# Side-chain preferences of a minibinder for a Panagrolaimidae PB1 domain

The surface that the binder covers on this PB1 domain-containing protein from Panagrolaimidae runs from acidic loops, across an exposed strand, to a helix bearing aromatic side chains. The binder, 63 residues long, meets it with its second and third helices and the loop between them. All structures and binding outcomes described here are computed predictions, not measurements.

Target sequence: MDDSLVPSDAVHIKWHHNGSHWHRFSFPADGLDYTCFVDFLKSVEPDFNGQIYYVDDEGDQIRISSTASIDELIRIAFSMQLKVVYLHSGDESTA

Starting binder: MEELLREAYRILRELYEKSGDERRYRVYRNILEEIEEEGSPHMEAEIRFQIGAMRKVIAKIES

At the outset, the binder's second helix lies along the target's D9, A10, S26, P28 and D30, while its third helix faces the target's F25, F27, L32, C36 and F40. Each candidate is made from the current lead, the best design so far, and is compared with it.

## The connecting loop and the third helix

The first candidate, H42K, ranks worse than the starting design. H42, in the binder's connecting loop, rests against the target's V44. With lysine there, the complex cannot be placed with confidence, so any explanation is tentative: a flexible, charged chain may suit this nonpolar spot less well than a compact ring.

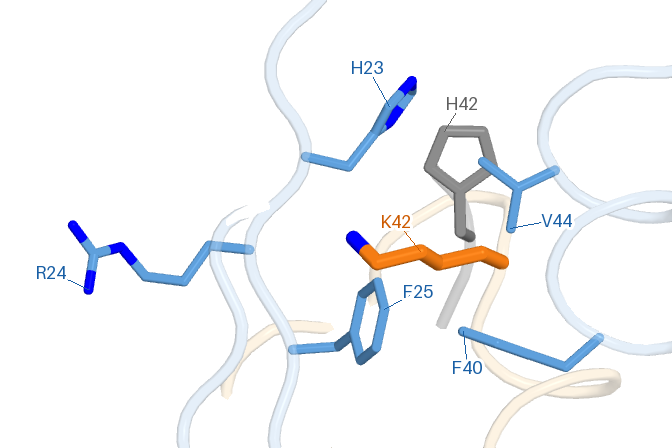
Binder substitution H42K near the target's F25, F40 and V44, with the old side chain in gray, the new one in orange and target residues in blue. Dashes in these pictures mark polar contacts in a single prediction; the text follows the consensus of the predictions, so the two can differ.

Q50F, in the third helix, ranks better and becomes the current lead. The glutamine forms a hydrogen bond with the backbone of the target's S26, whereas the phenylalanine lies against the target's P28. Binder F49 also reaches the target's F37, and binder A53 meets G31, although binder E34 loses its hydrogen bond to S26. Nonpolar cover for the proline appears to be worth more than the polar contacts given up.

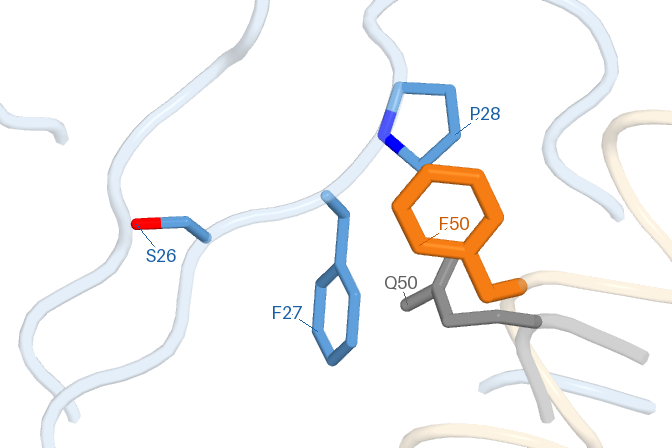
Binder substitution Q50F beside the target's S26, F27 and P28.

With V57I, computed binding goes up again, and the substitution is kept. Both side chains touch the target's D30 from farther along the third helix. Elsewhere, binder Y28 gains a hydrogen bond to the backbone of the target's D9, while contacts with the target's S8 and A10 are lost. The extra carbon may adjust how the binder sits, but the contacts offer no clear cause.

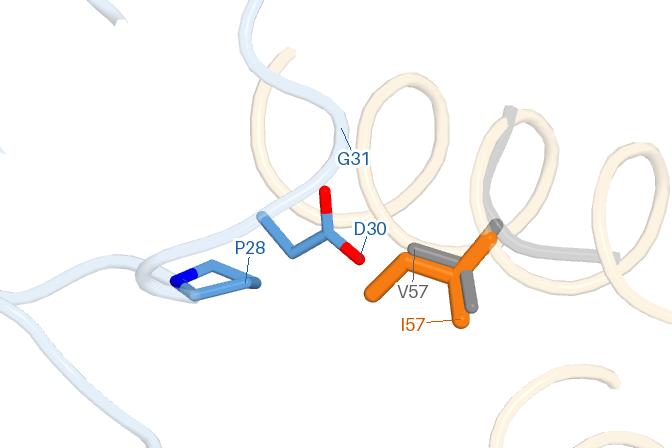
Binder substitution V57I with the target's P28, D30 and G31.

## Across the two binding helices

The predicted effect of R23W is strongly negative. In the current lead, this second-helix arginine only grazes the target's V6 and D9. The tryptophan instead meets the target's S93, in a different binding arrangement. Even a lightly engaged position can matter, perhaps because a positive charge near the acidic loop helps orient the binder.

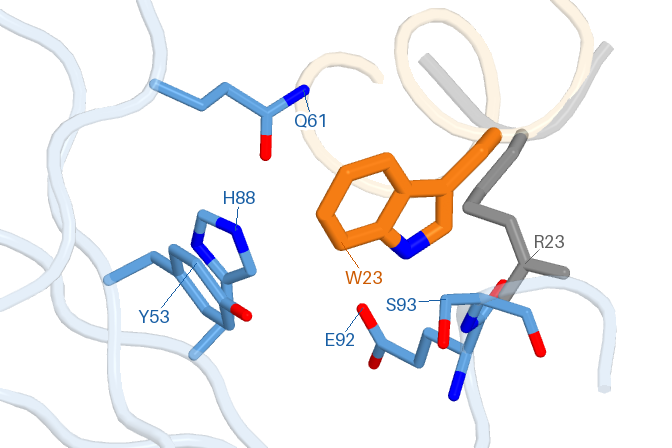
Binder substitution R23W, with the old binder laid onto the new pose, near the target's Y53, Q61, H88, E92 and S93.

Combining I31K with F49A gives a candidate that ranks far worse. Binder I31 touches the target's S26, and binder F49 sits among the target's F27, L32, C36, F37 and F40. After the change, no reliable arrangement emerges. Adding a charge beside the strand and removing a ring from the hydrophobic patch could each be harmful, and this pair cannot separate them.

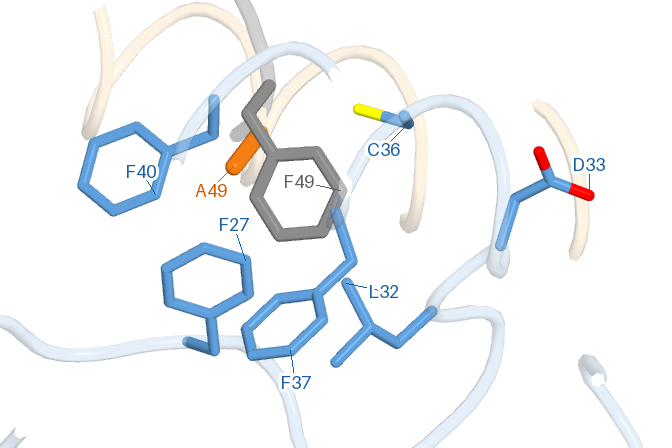
Binder substitution F49A, with the target's F27, L32, C36, F37 and F40.

E46Q together with F50M raises computed binding, and both pass into the current lead. Binder Q46 lies against the target's F25 and F40, as the glutamate did, but brings no charge to these rings. Binder M50 keeps the phenylalanine's contact with the target's P28 but not that with F27. The binder shifts, so that its R23 forms a hydrogen bond with the backbone of the target's S8 and its R24 forms a salt bridge with D30. Its D21 also leaves the like-charged target D9, and its Y28 lets go of that residue. Neither substitution can be credited alone.

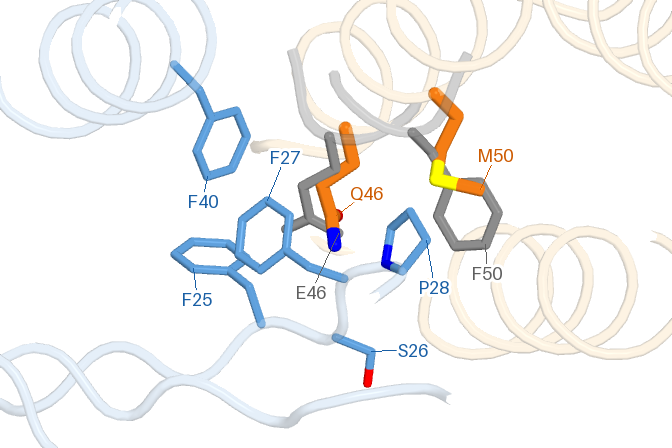
Binder substitutions E46Q and F50M against the target's F25, S26, F27, P28 and F40.

## The hydrophobic patch and the loops beside it

F49L ranks far worse than the current lead. Leucine still reaches the target's F27, L32 and C36, but no longer F37 or F40, and binder R23 loses its hold on the target's S8. Hydrophobicity alone seems insufficient here, since the smaller, branched side chain does not span the patch.

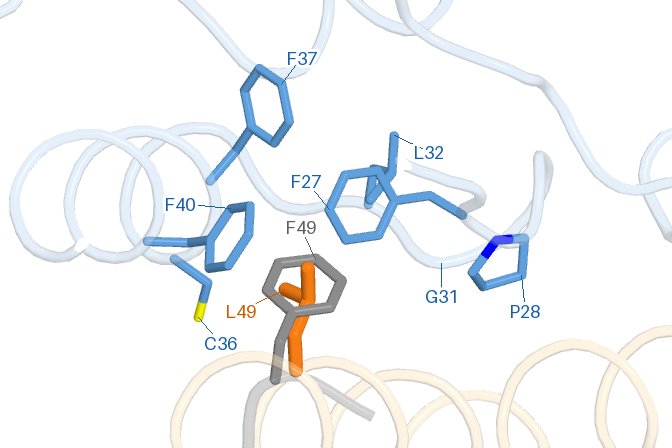
Binder substitution F49L among the target's F27, L32, C36, F37 and F40.

Computed binding falls sharply with V27W. The binder's valine, in the second helix, fits against the target's D9 and A10, while the tryptophan candidate yields no trustworthy complex. The indole is plausibly too bulky for this spot.

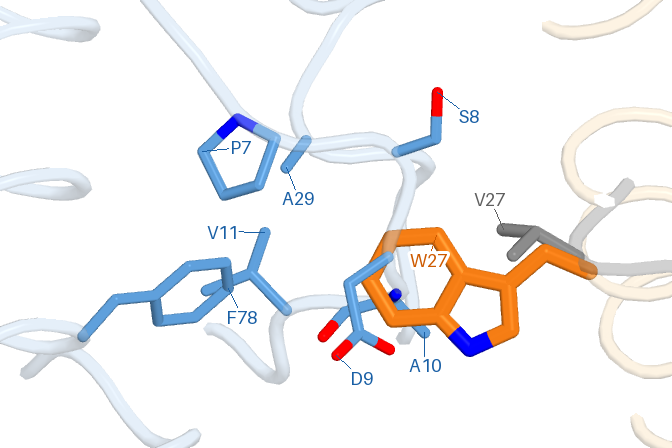
Binder substitution V27W, laid onto the earlier design's pose, near the target's S8, D9, A10 and V11.

V27L leaves the ranking essentially unchanged and is not adopted. Leucine keeps the contacts with the target's D9 and A10 and extends to S8 and P28. However, binder I31 loses the target's A10, and binder E34 loses its hydrogen bond to S26. The gains and losses may simply cancel.

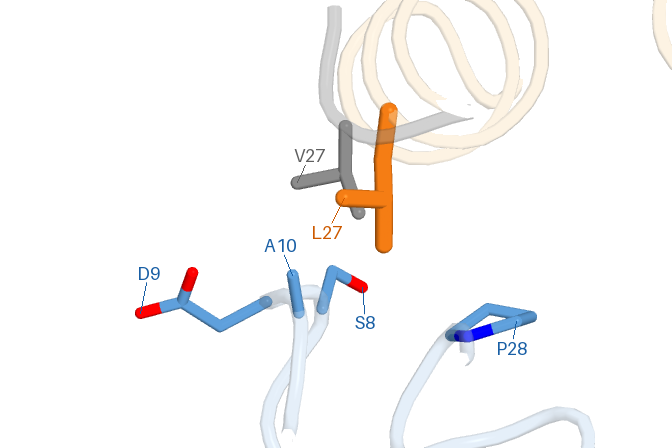
Binder substitution V27L with the target's S8, D9, A10 and P28.

For Y28F, the predicted effect is large and negative. The binder's tyrosine, also in the second helix, covers the target's P28 and forms a hydrogen bond with D30. Phenylalanine preserves the proline contact but lacks the bond, and binder R23 also parts from the target's S8. Because the side chains differ only by a hydroxyl, that group is probably an important anchor.

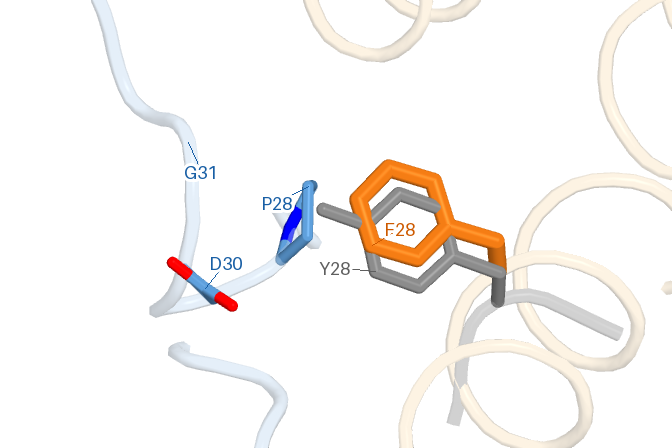
Binder substitution Y28F beside the target's P28, D30 and G31.

F49H lowers computed binding. Histidine retains contact with the target's F27, C36 and F40, but gives up L32 and F37. The loss is milder than with leucine, suggesting that a flat ring is useful here, although a smaller, more polar one is an incomplete replacement.

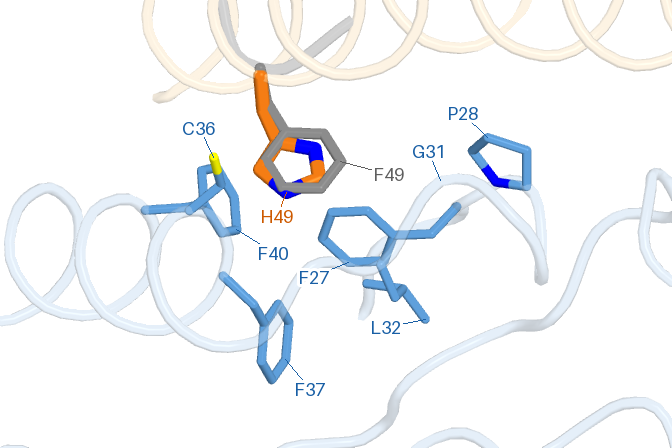
Binder substitution F49H among the target's F27, L32, C36, F37 and F40.

The V27S candidate ranks far worse. Valine's packing on the target's D9 and A10 gives way to a complex too uncertain to interpret. Taken with the tryptophan and leucine results, this suggests a need for a medium-sized aliphatic side chain, with serine too small or too polar.

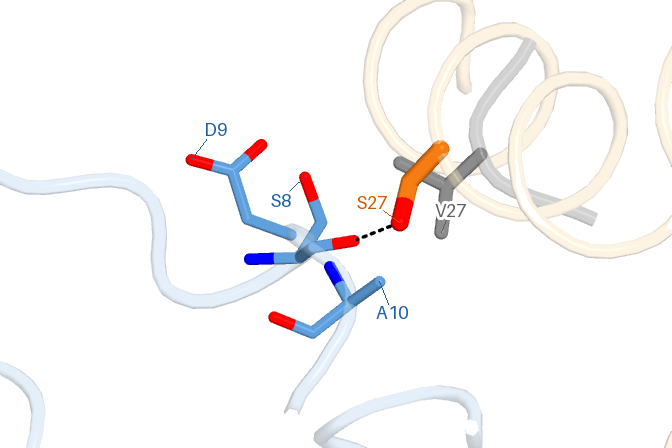
Binder substitution V27S near the target's S8, D9 and A10.

Q46N has a negative predicted effect. Asparagine keeps the neutral amide but is one methylene shorter, and it touches the target's F40 without reaching F25. The glutamine's length apparently lets it bridge these rings.

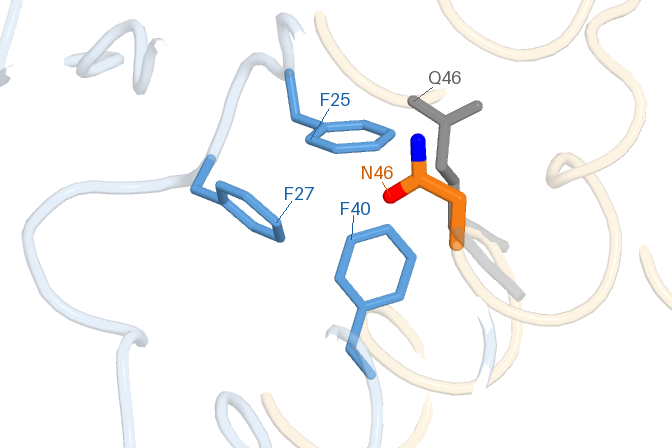
Binder substitution Q46N with the target's F25, F27 and F40.

When F49M and A53S are made together, computed binding drops steeply. Methionine holds most of the hydrophobic patch but misses the target's F40. Serine keeps the alanine's contact with the target's G31 and adds a hydrogen bond to its backbone, while binder H42 and Q46 both lose the target's F25. Incomplete coverage of the patch would fit the other results at position 49, but the serine may share responsibility.

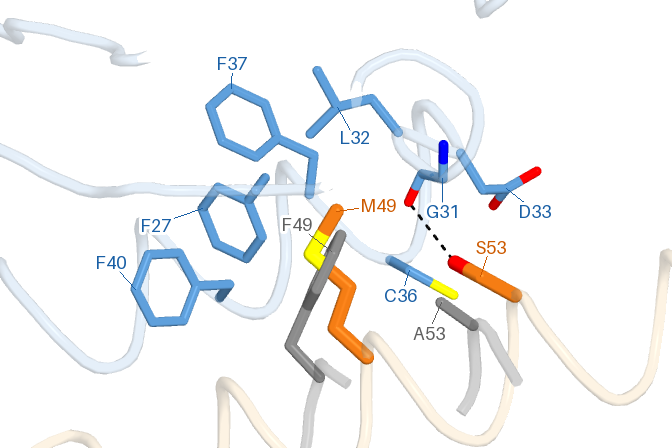
Binder substitutions F49M and A53S, with the target's F27, G31, L32, C36, F37 and F40.

## Around the target's P28 and D30

Y28V ranks far below the current lead. Valine still touches the target's P28 but cannot form the tyrosine's hydrogen bond to D30. Binder I57 and K60 engage that aspartate, the latter through a salt bridge, yet contacts with the target's S8, F25 and S26 are lost. As with phenylalanine, covering the proline does not appear to be enough.

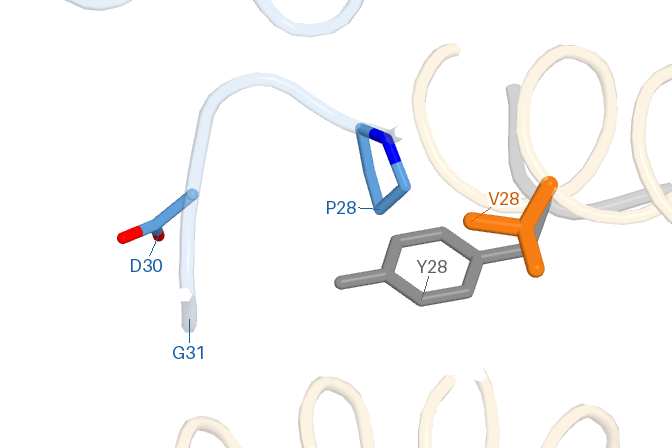
Binder substitution Y28V beside the target's P28, D30 and G31.

Computed binding goes down markedly with R24L. This binder arginine, in the second helix, pairs with the target's D30, and the leucine candidate has no dependable placement. The likely cause is the loss of a complementary charge at the acidic loop.

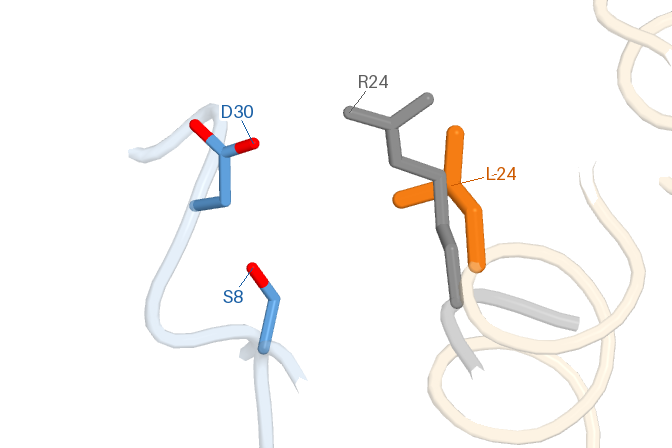
Binder substitution R24L near the target's S8 and D30.

Pairing Y28H with Q46E produces a strongly negative predicted effect. Binder H28 stays on the target's P28 without the hydrogen bond to D30, and binder E46 keeps the target's F40 but loses F25. Other contacts with the target's S8 and S26 also disappear. The missing bond echoes the other tyrosine replacements, though the restored negative charge may contribute too.

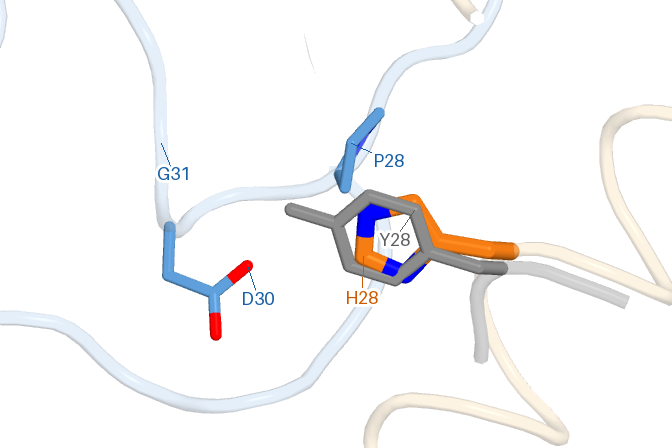
Binder substitution Y28H beside the target's P28, D30 and G31.

## What the target asks of a binder

The best design overall carries E46Q, Q50M and V57I relative to the start. It ranks far better than the starting binder, and its interface is predicted with confidence.

Final binder: MEELLREAYRILRELYEKSGDERRYRVYRNILEEIEEEGSPHMEAQIRFMIGAMRKIIAKIES

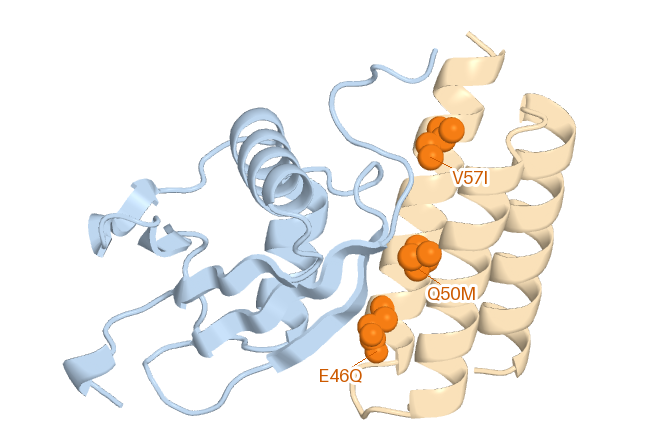
The final complex, with the target in pale blue, the binder in pale orange and the side chains that differ from the start as orange spheres.

The predictions favor a binder that joins hydrophobic packing to polar anchors. On the third helix, phenylalanine at 49 spans the target's F27, L32, C36, F37 and F40. Position 46 favors glutamine, long enough to reach the target's F25 and F40, while a nonpolar residue at 50 covers P28. Isoleucine is preferred to valine at 57, and histidine to lysine at loop position 42.

On the second helix, the predictions favor tyrosine at 28, bonded to the target's D30, and arginines at 23 and 24, facing D9 and D30. Position 27 accepts valine or leucine against the target's D9 and A10. They disfavor smaller or nonaromatic residues at 49, a shorter amide at 46, loss of the hydroxyl at 28, very bulky or small polar residues at 27, and hydrophobic replacements for either arginine.